Designing a nanobody against sorbitol dehydrogenase

This site on sorbitol dehydrogenase posed a problem of mixed chemistry. Its short strands and loops placed nonpolar side chains among acidic and basic ones, so a binder had to cover greasy surface without stranding a charge. All structures and binding effects described here were computed, and none was measured.

The target sequence was: MAKDNLTAILYGINDIRLEQTPIEEPDTNEVLIEMSCVGICGSDVHYLERGRIGDFILREPMIIGHEAAGVVAKLGKNVKHLKVGDRVAIEPGVPCRYCSFCKDGRYNLCKDMVFCATPPVHGNLRRYYKHAADFCFK

The starting nanobody was: EVQLVESGGGVVQPGGSLRLSCVASRITVSTNDMAWYRQTPGNQRDWLATIWSFGLLTYADSVKGRFTVSRDNAKNTVYLQMNSLRPEDTALYYCRDRNDDYWGQGTLVTVSS

Backbone model:
């Protein structure tokens, strides 16, 4: 049997549904994580209650969740610093790595940041979640 | 620049069917979440269906069971099969690339006797 990947999907205001979704295959620099915990913060509640935070508008279903930790289940081909079974914390924002902010070590200011559970980017409230390996920390 | 070109709209009688096409360029439909919306005059665009990059299909309750989204990766095309059409399905139908937030120009569907 394929493994269960129960996923929390926000369809709209006050409309979260639990559905099974495919388990994704990690790309060469990604890892697949079996999620242990996902926290809930104020931004999750704002999307649930209001469908937006500023200019980030929920226009169609999105997987929620961003504060998370889990266990590495599978490695992309180039991943050398992690191994299956490692317990990791997930950094939900993945910067471009190459802009002036990133080069200065201020990647929290990257304008091309891809952040979990920020429309249109899907979050990690699901049993299995793939992520950039360099933003998973033992 | 991303281009999304919808086609397949037209006039159809109630109970009929149409298949809409959305041909994409400068993006790959299999790696993006691709969605269909519709708009009637004076109203906001309503989400109808999404084919997620990893193959999940999601539908608005108003069209579930009547509309089917699919894609043909070789043709870089997304489809919306619309069955059991009703006069209230009359609208301008849009394809959207969710990841890059691009919209097509729309294709008109009219359901009337």

Residues are numbered sequentially along each chain, without an antibody numbering scheme. In the starting model, the binder's CDR2 loop lay over target Ile9, Tyr11, Pro22 and their neighbours, while CDR3 faced target Glu60 and Pro120. Asp33 in CDR1 and several framework residues completed the interface.

Variant 1. Binder edits: Leu56 to Trp and Arg96 to Phe; predicted classification: affinity-reducing. Leu56, in CDR2, had only grazed target Ile9, Gln20 and Thr21. Arg96, in CDR3, had formed a salt bridge with target Glu60 while lying against the like-charged Arg59. The variant had no reliable docked position, so its contacts could not be read. Added bulk or the lost salt bridge might have been responsible, and the starting design was kept.

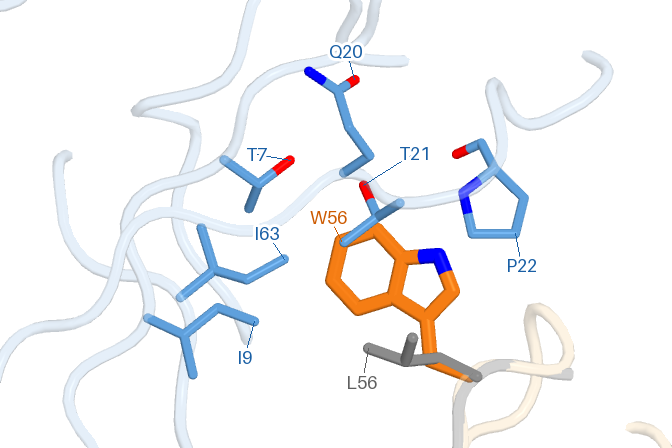
Leu56 to Trp, laid onto the earlier pose near target Ile9, Gln20 and Thr21, with the old side chain gray, the new one orange and target residues blue. Here and below, any dashes link polar atoms that lie close in one sampled model; the text goes by what most predictions agree on, which may be fewer bonds.

Variant 2. With binder Phe54 to Met and Leu56 to Phe, we would expect weaker binding than for the starting design. Phe54, in CDR2, had rested against target Pro22 and Glu24, and methionine replaced its rigid ring with a flexible chain. The binding arrangement was again uncertain, and neither edit could be blamed individually. Both were dropped.

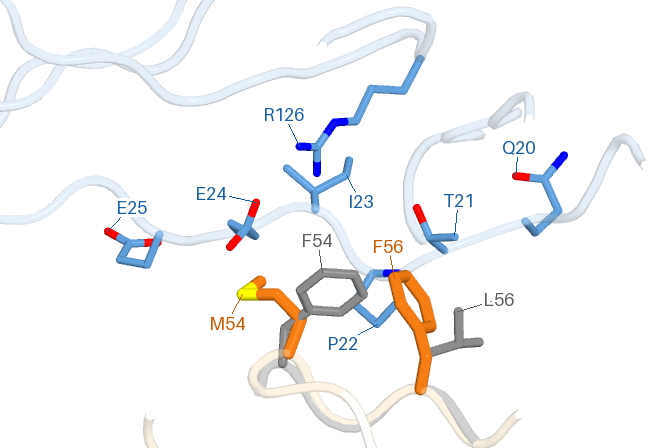
Phe54 to Met and Leu56 to Phe, laid onto the earlier pose near target Thr21, Pro22 and Glu24.

Variant 3. Taken together, binder Ala35 to Gly and Thr58 to Val appeared to favor predicted binding strongly. Ala35, in CDR1, had brushed target Glu60, and glycine made no lasting contact. In CDR2, Thr58 had packed against target Tyr11, whereas valine touched Tyr11 and Pro61 lightly.

The gains lay elsewhere: binder Tyr37 hydrogen-bonded to target Glu60, binder Thr50 packed against that glutamate, and binder Leu56 settled against target Thr21. Binder Arg98 lost its hydrogen bond to the backbone of target Pro120. Removing a methyl group and exchanging a hydroxyl for a methyl may have let the binder seat better, although the two effects were not separated. This became the best design so far.

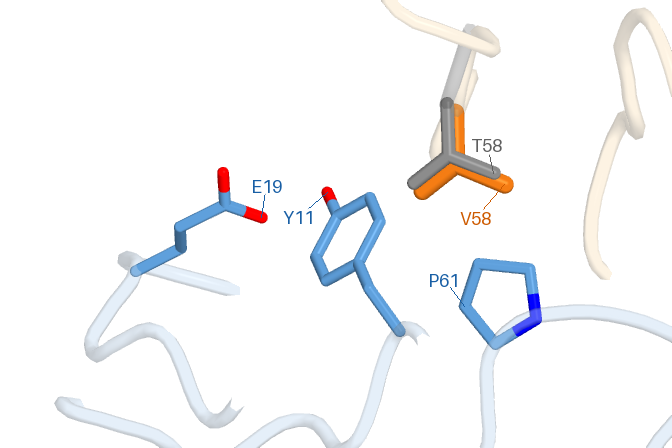
Thr58 to Val, with target Tyr11, Glu19 and Pro61.

Variant 4. The computed binding verdict for binder Phe54 to Ile: improved. Isoleucine packed against the same target residues, Pro22 and Glu24, so an aromatic ring was evidently unnecessary. Binder Arg98 regained its hydrogen bond to the target Pro120 backbone, while binder Leu56 eased away from target Thr21. The smaller, branched side chain perhaps allowed a better overall fit. The edit was carried forward.

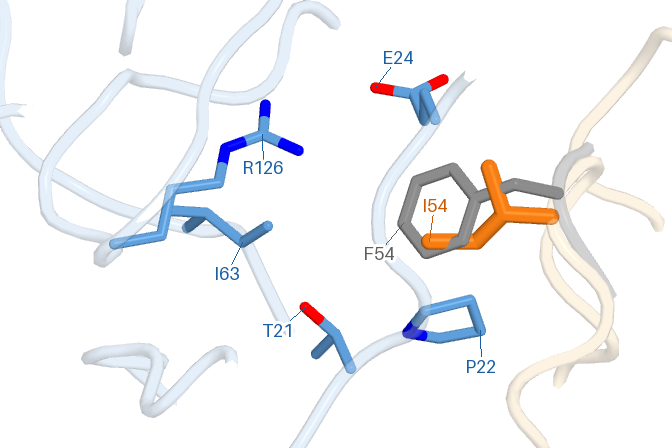
Phe54 to Ile, with target Pro22, Glu24 and Ile63.

Variant 5. Once binder Leu56 to Asn was introduced, the modelled interaction weakened greatly. Leucine had skimmed target Ile9, Gln20, Thr21 and Pro22, and asparagine packed against the last two. Binder Val58 gained packing with target Tyr11, while binder Tyr37 lost it with target Arg59. Closer contact was probably of little use to an amide that had to shed water without gaining a hydrogen bond. Leucine stayed.

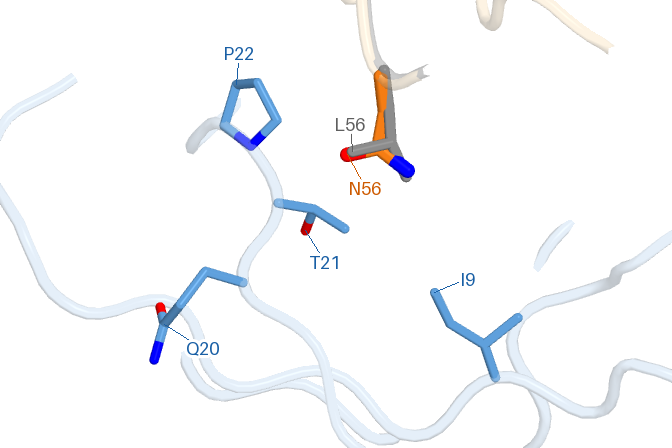
Leu56 to Asn, with target Ile9, Gln20, Thr21 and Pro22.

Variant 6. Binder edit: Asp33 to Asn; predicted classification: strongly affinity-reducing. Asp33 had hydrogen-bonded to target His122, and without it the model could not place the binder with confidence. Asparagine has nearly the same shape but no charge, which suggested that the carboxylate itself mattered, perhaps as the stronger hydrogen-bond acceptor. Aspartate was retained.

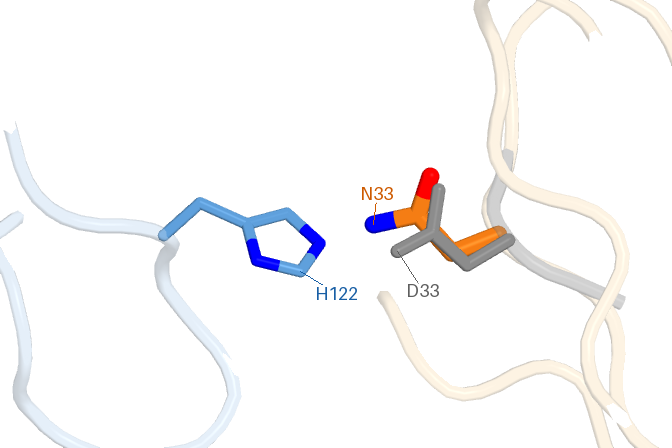
Asp33 to Asn, laid onto the earlier pose beside target His122.

Variant 7. For binder Trp52 to Leu with Ile54 to Gln, we would expect binding far weaker than for the best design so far. Trp52, in CDR2, had spanned a patch including target Ile9, Ile63 and His122, and Ile54 had covered target Pro22 and Glu24. No dependable pose emerged. Shrinking one side chain and making the other polar both removed nonpolar surface, so either could have been costly. Neither was kept.

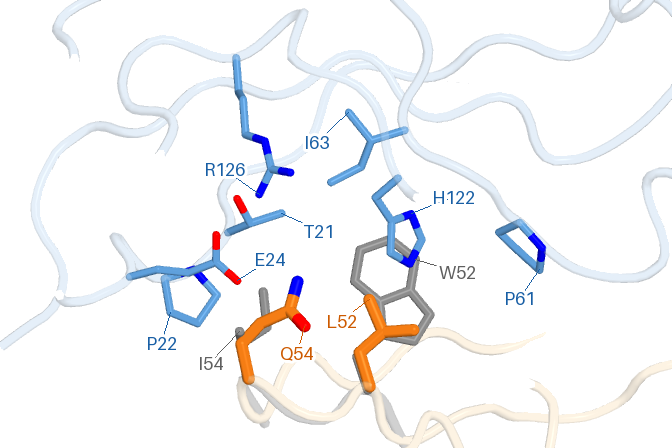
Trp52 to Leu and Ile54 to Gln, with target Pro22, Glu24, Ile63 and His122.

Variant 8. Taken on its own, binder Asn99 to Met appeared binding-neutral in the prediction. This CDR3 position went from a glancing touch on target Pro120 to packing against it. The added contact brought no clear benefit, possibly because restraining a flexible methionine cost about as much as the packing returned. Asparagine stayed.

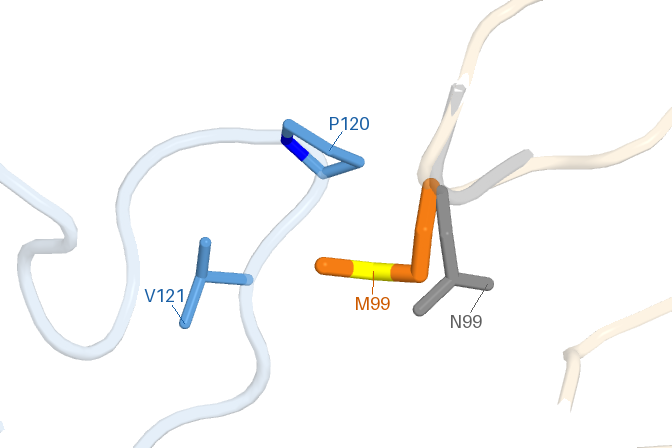
Asn99 to Met, with target Pro120 and Val121.

Variant 9. The computed binding verdict for binder Trp52 to Asp with Asn99 to Gln: much worsened. The variant's placement was too uncertain to yield contacts. Glutamine only lengthened a side chain that had scarcely reached target Pro120, whereas aspartate put a small charged group where an indole had covered target Ile9 and Ile63. That made position 52 the likelier cause, though it was not isolated. Both edits were discarded.

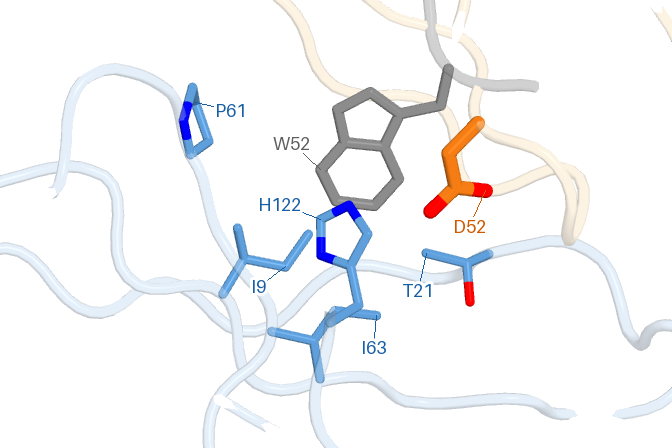
Trp52 to Asp, with target Ile9, Pro61, Ile63 and His122.

Variant 10. Once binder Leu56 to Phe and Arg96 to Lys were introduced, the modelled interaction strengthened. Where leucine had made only light contact, phenylalanine packed against target Ile9, Glu19, Thr21 and Pro22. Lys96 had no persistent target contact, giving up both the salt bridge to Glu60 and the unfavorable approach to Arg59. Binder Arg98 traded a hydrogen bond to target His122 for packing against it.

Fuller coverage and relief of repulsion were both plausible contributors. Phe56 had also appeared in variant 2, with a different partner edit and background, so its value may have depended on context. Both edits entered the best design so far.

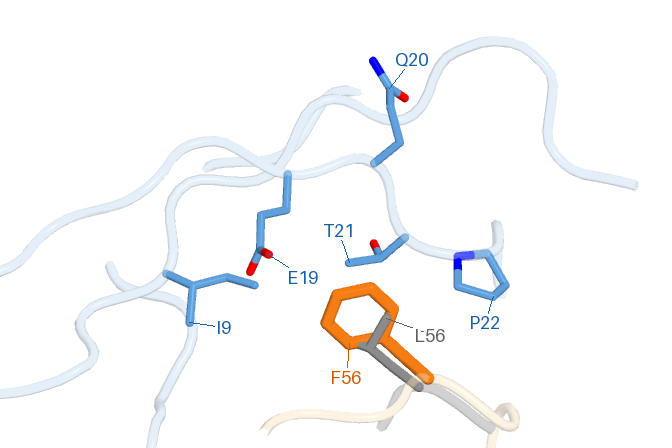
Leu56 to Phe, with target Ile9, Glu19, Thr21 and Pro22.

Variant 11. Binder edits: Thr50 to Tyr and Val58 to Arg; predicted classification: strongly affinity-reducing. Thr50, in CDR2, had both hydrogen-bonded to and packed against target Glu60, but tyrosine merely grazed target His122. Val58 had by then been packing against target Tyr11 and Pro61. Arginine instead hydrogen-bonded to Tyr11 and formed a salt bridge with target Glu19.

Despite these and a few other new contacts, binder Asp33 lost target His122, binder Trp52 lost target Ile9, and binder Ile54 lost target Glu24. The two larger side chains seemed to have displaced the binder by more than a salt bridge could repay. Neither was kept.

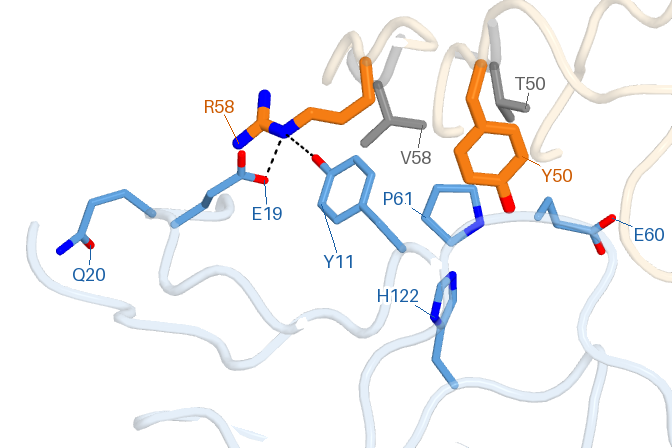
Val58 to Arg and Thr50 to Tyr, with target Tyr11, Glu19, Glu60 and His122.

Variant 12. With binder Phe56 to Ile and Asn99 to Asp, we would expect much weaker binding than for the best design so far. Isoleucine held target Thr21 and Pro22 but lost Ile9 and Glu19, while Asp99 still only brushed target Pro120. Binder Trp47 gained a hydrogen bond to target Glu60, but binder Thr50 stopped packing there, and binder Asp61 lost its salt bridge to target Arg17. Reduced coverage, the added charge or both could have been responsible. The pair was dropped.

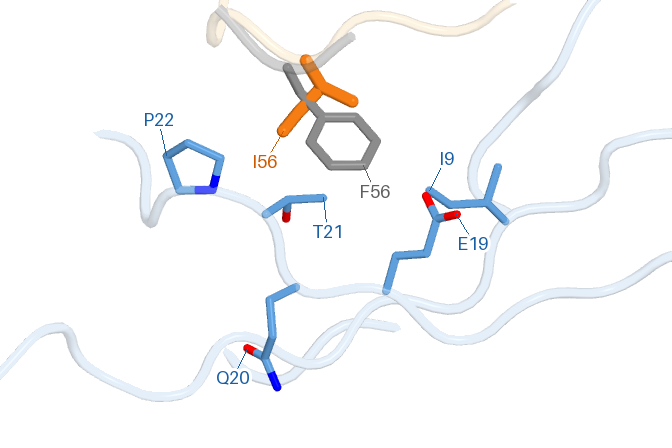
Phe56 to Ile, with target Ile9, Glu19, Thr21 and Pro22.

Variant 13. Taken together, binder Phe56 to Leu and Val58 to Thr appeared to disfavor predicted binding. Both restored starting residues. Leucine again only skimmed target Ile9, Gln20 and Thr21, and threonine kept target Tyr11 but lost Pro61. Binder Trp47 gained packing on Tyr11, while binder Thr50 and Arg98 lost theirs on target Glu60 and His122, respectively. This suggested that Phe56, Val58 or both were contributing, and they stayed.

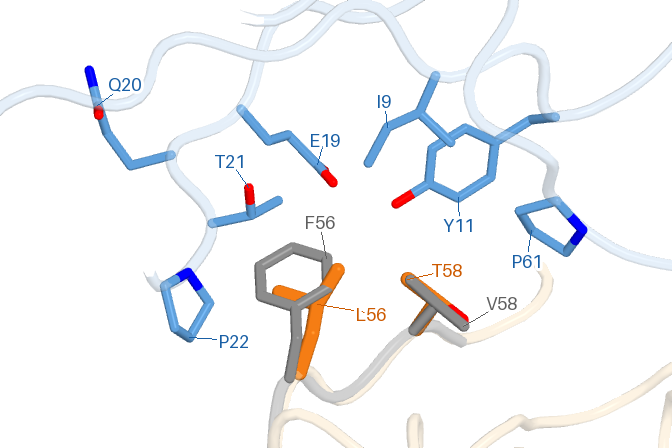
Phe56 to Leu and Val58 to Thr, with target Ile9, Tyr11, Thr21 and Pro61.

Variant 14. The computed binding verdict for binder Arg98 to Glu: much worsened. This CDR3 arginine had formed a salt bridge with target Glu60, hydrogen-bonded to the backbone at Pro61 and Pro120, and packed against Glu60, Pro120 and His122. The variant had no well-defined bound position. Glutamate could not donate those hydrogen bonds and would presumably have repelled Glu60. Arginine was retained.

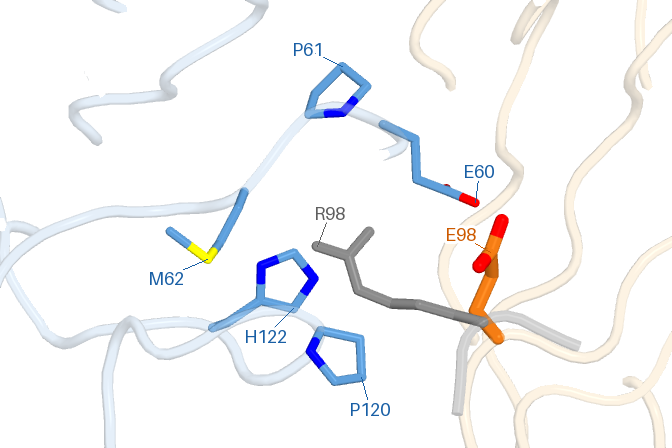
Arg98 to Glu, laid onto the earlier pose near target Glu60, Pro61, Pro120 and His122.

Variant 15. Once binder Trp52 to Ile was introduced, the modelled interaction weakened sharply, and the pose became unreliable. This edit isolated position 52, which variants 7 and 9 had changed only in pairs. Isoleucine is also hydrophobic, so the broad, flat indole was probably needed to reach target Ile9, Ile63 and His122 at once. Tryptophan stayed.

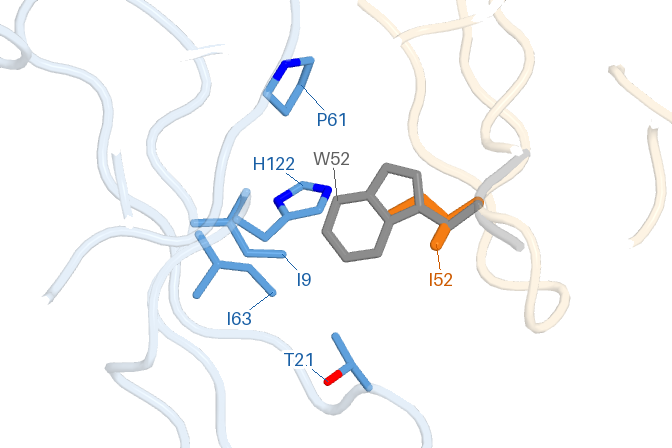
Trp52 to Ile, with target Ile9, Ile63 and His122.

Variant 16. Binder edit: Asp33 to Val; predicted classification: strongly affinity-reducing. Valine's side chain could not hydrogen-bond to target His122, and no trustworthy complex was obtained. Together with the asparagine result, this pointed to a preference for a carboxylate here. The edit was discarded.

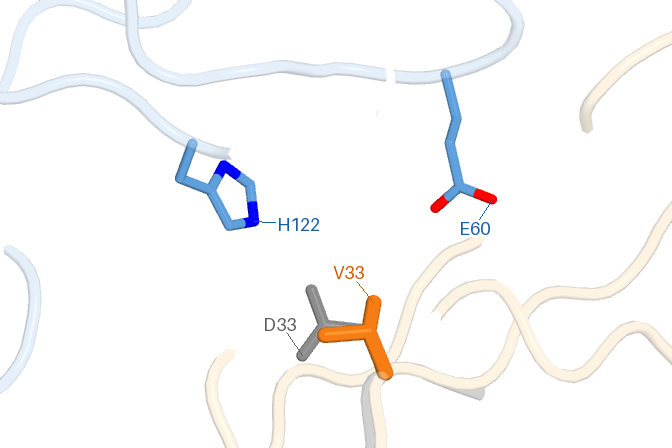
Asp33 to Val, laid onto the earlier pose near target Glu60 and His122.

The best design overall was variant 10, carrying Ala35 to Gly, Phe54 to Ile, Leu56 to Phe, Thr58 to Val and Arg96 to Lys. It was predicted to bind far better than the start, with a confidently modelled interface.

Its sequence was: EVQLVESGGGVVQPGGSLRLSCVASRITVSTNDMGWYRQTPGNQRDWLATIWSIGFLVYADSVKGRFTVSRDNAKNTVYLQMNSLRPEDTALYYCKDRNDDYWGQGTLVTVSS

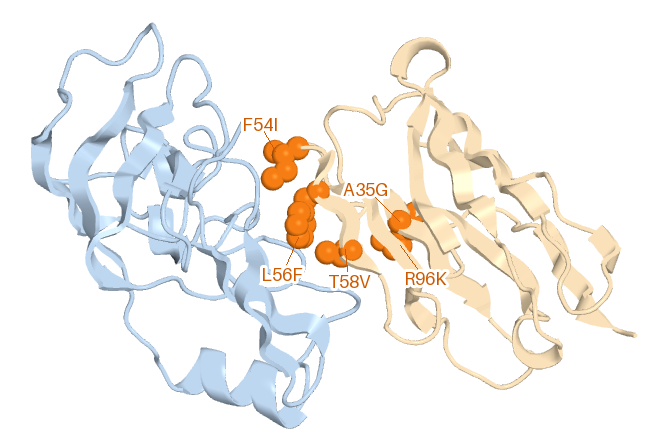
The whole final complex, with the target pale blue, the binder pale orange and side chains that differ from the start as orange spheres.

For this target, the predictions favored three binder anchors: a carboxylate at 33 for target His122, tryptophan at 52 across target Ile9, Ile63 and His122, and arginine at 98 for target Glu60 and the nearby backbone. Binder Tyr37 and Thr50 supplied further hydrogen bonds to Glu60.

Around these, the predictions favored nonpolar CDR2 side chains of suitable size: isoleucine at 54 against target Pro22, phenylalanine at 56 reaching from target Ile9 to Pro22, and valine at 58 by target Tyr11 and Pro61. Support for the last two, as for Gly35 and Lys96, came only from paired edits. The changes to avoid, by these predictions, were neutralizing position 33, shrinking 52, reversing the charge at 98, placing a small amide at 56, and enlarging 50 and 58 together.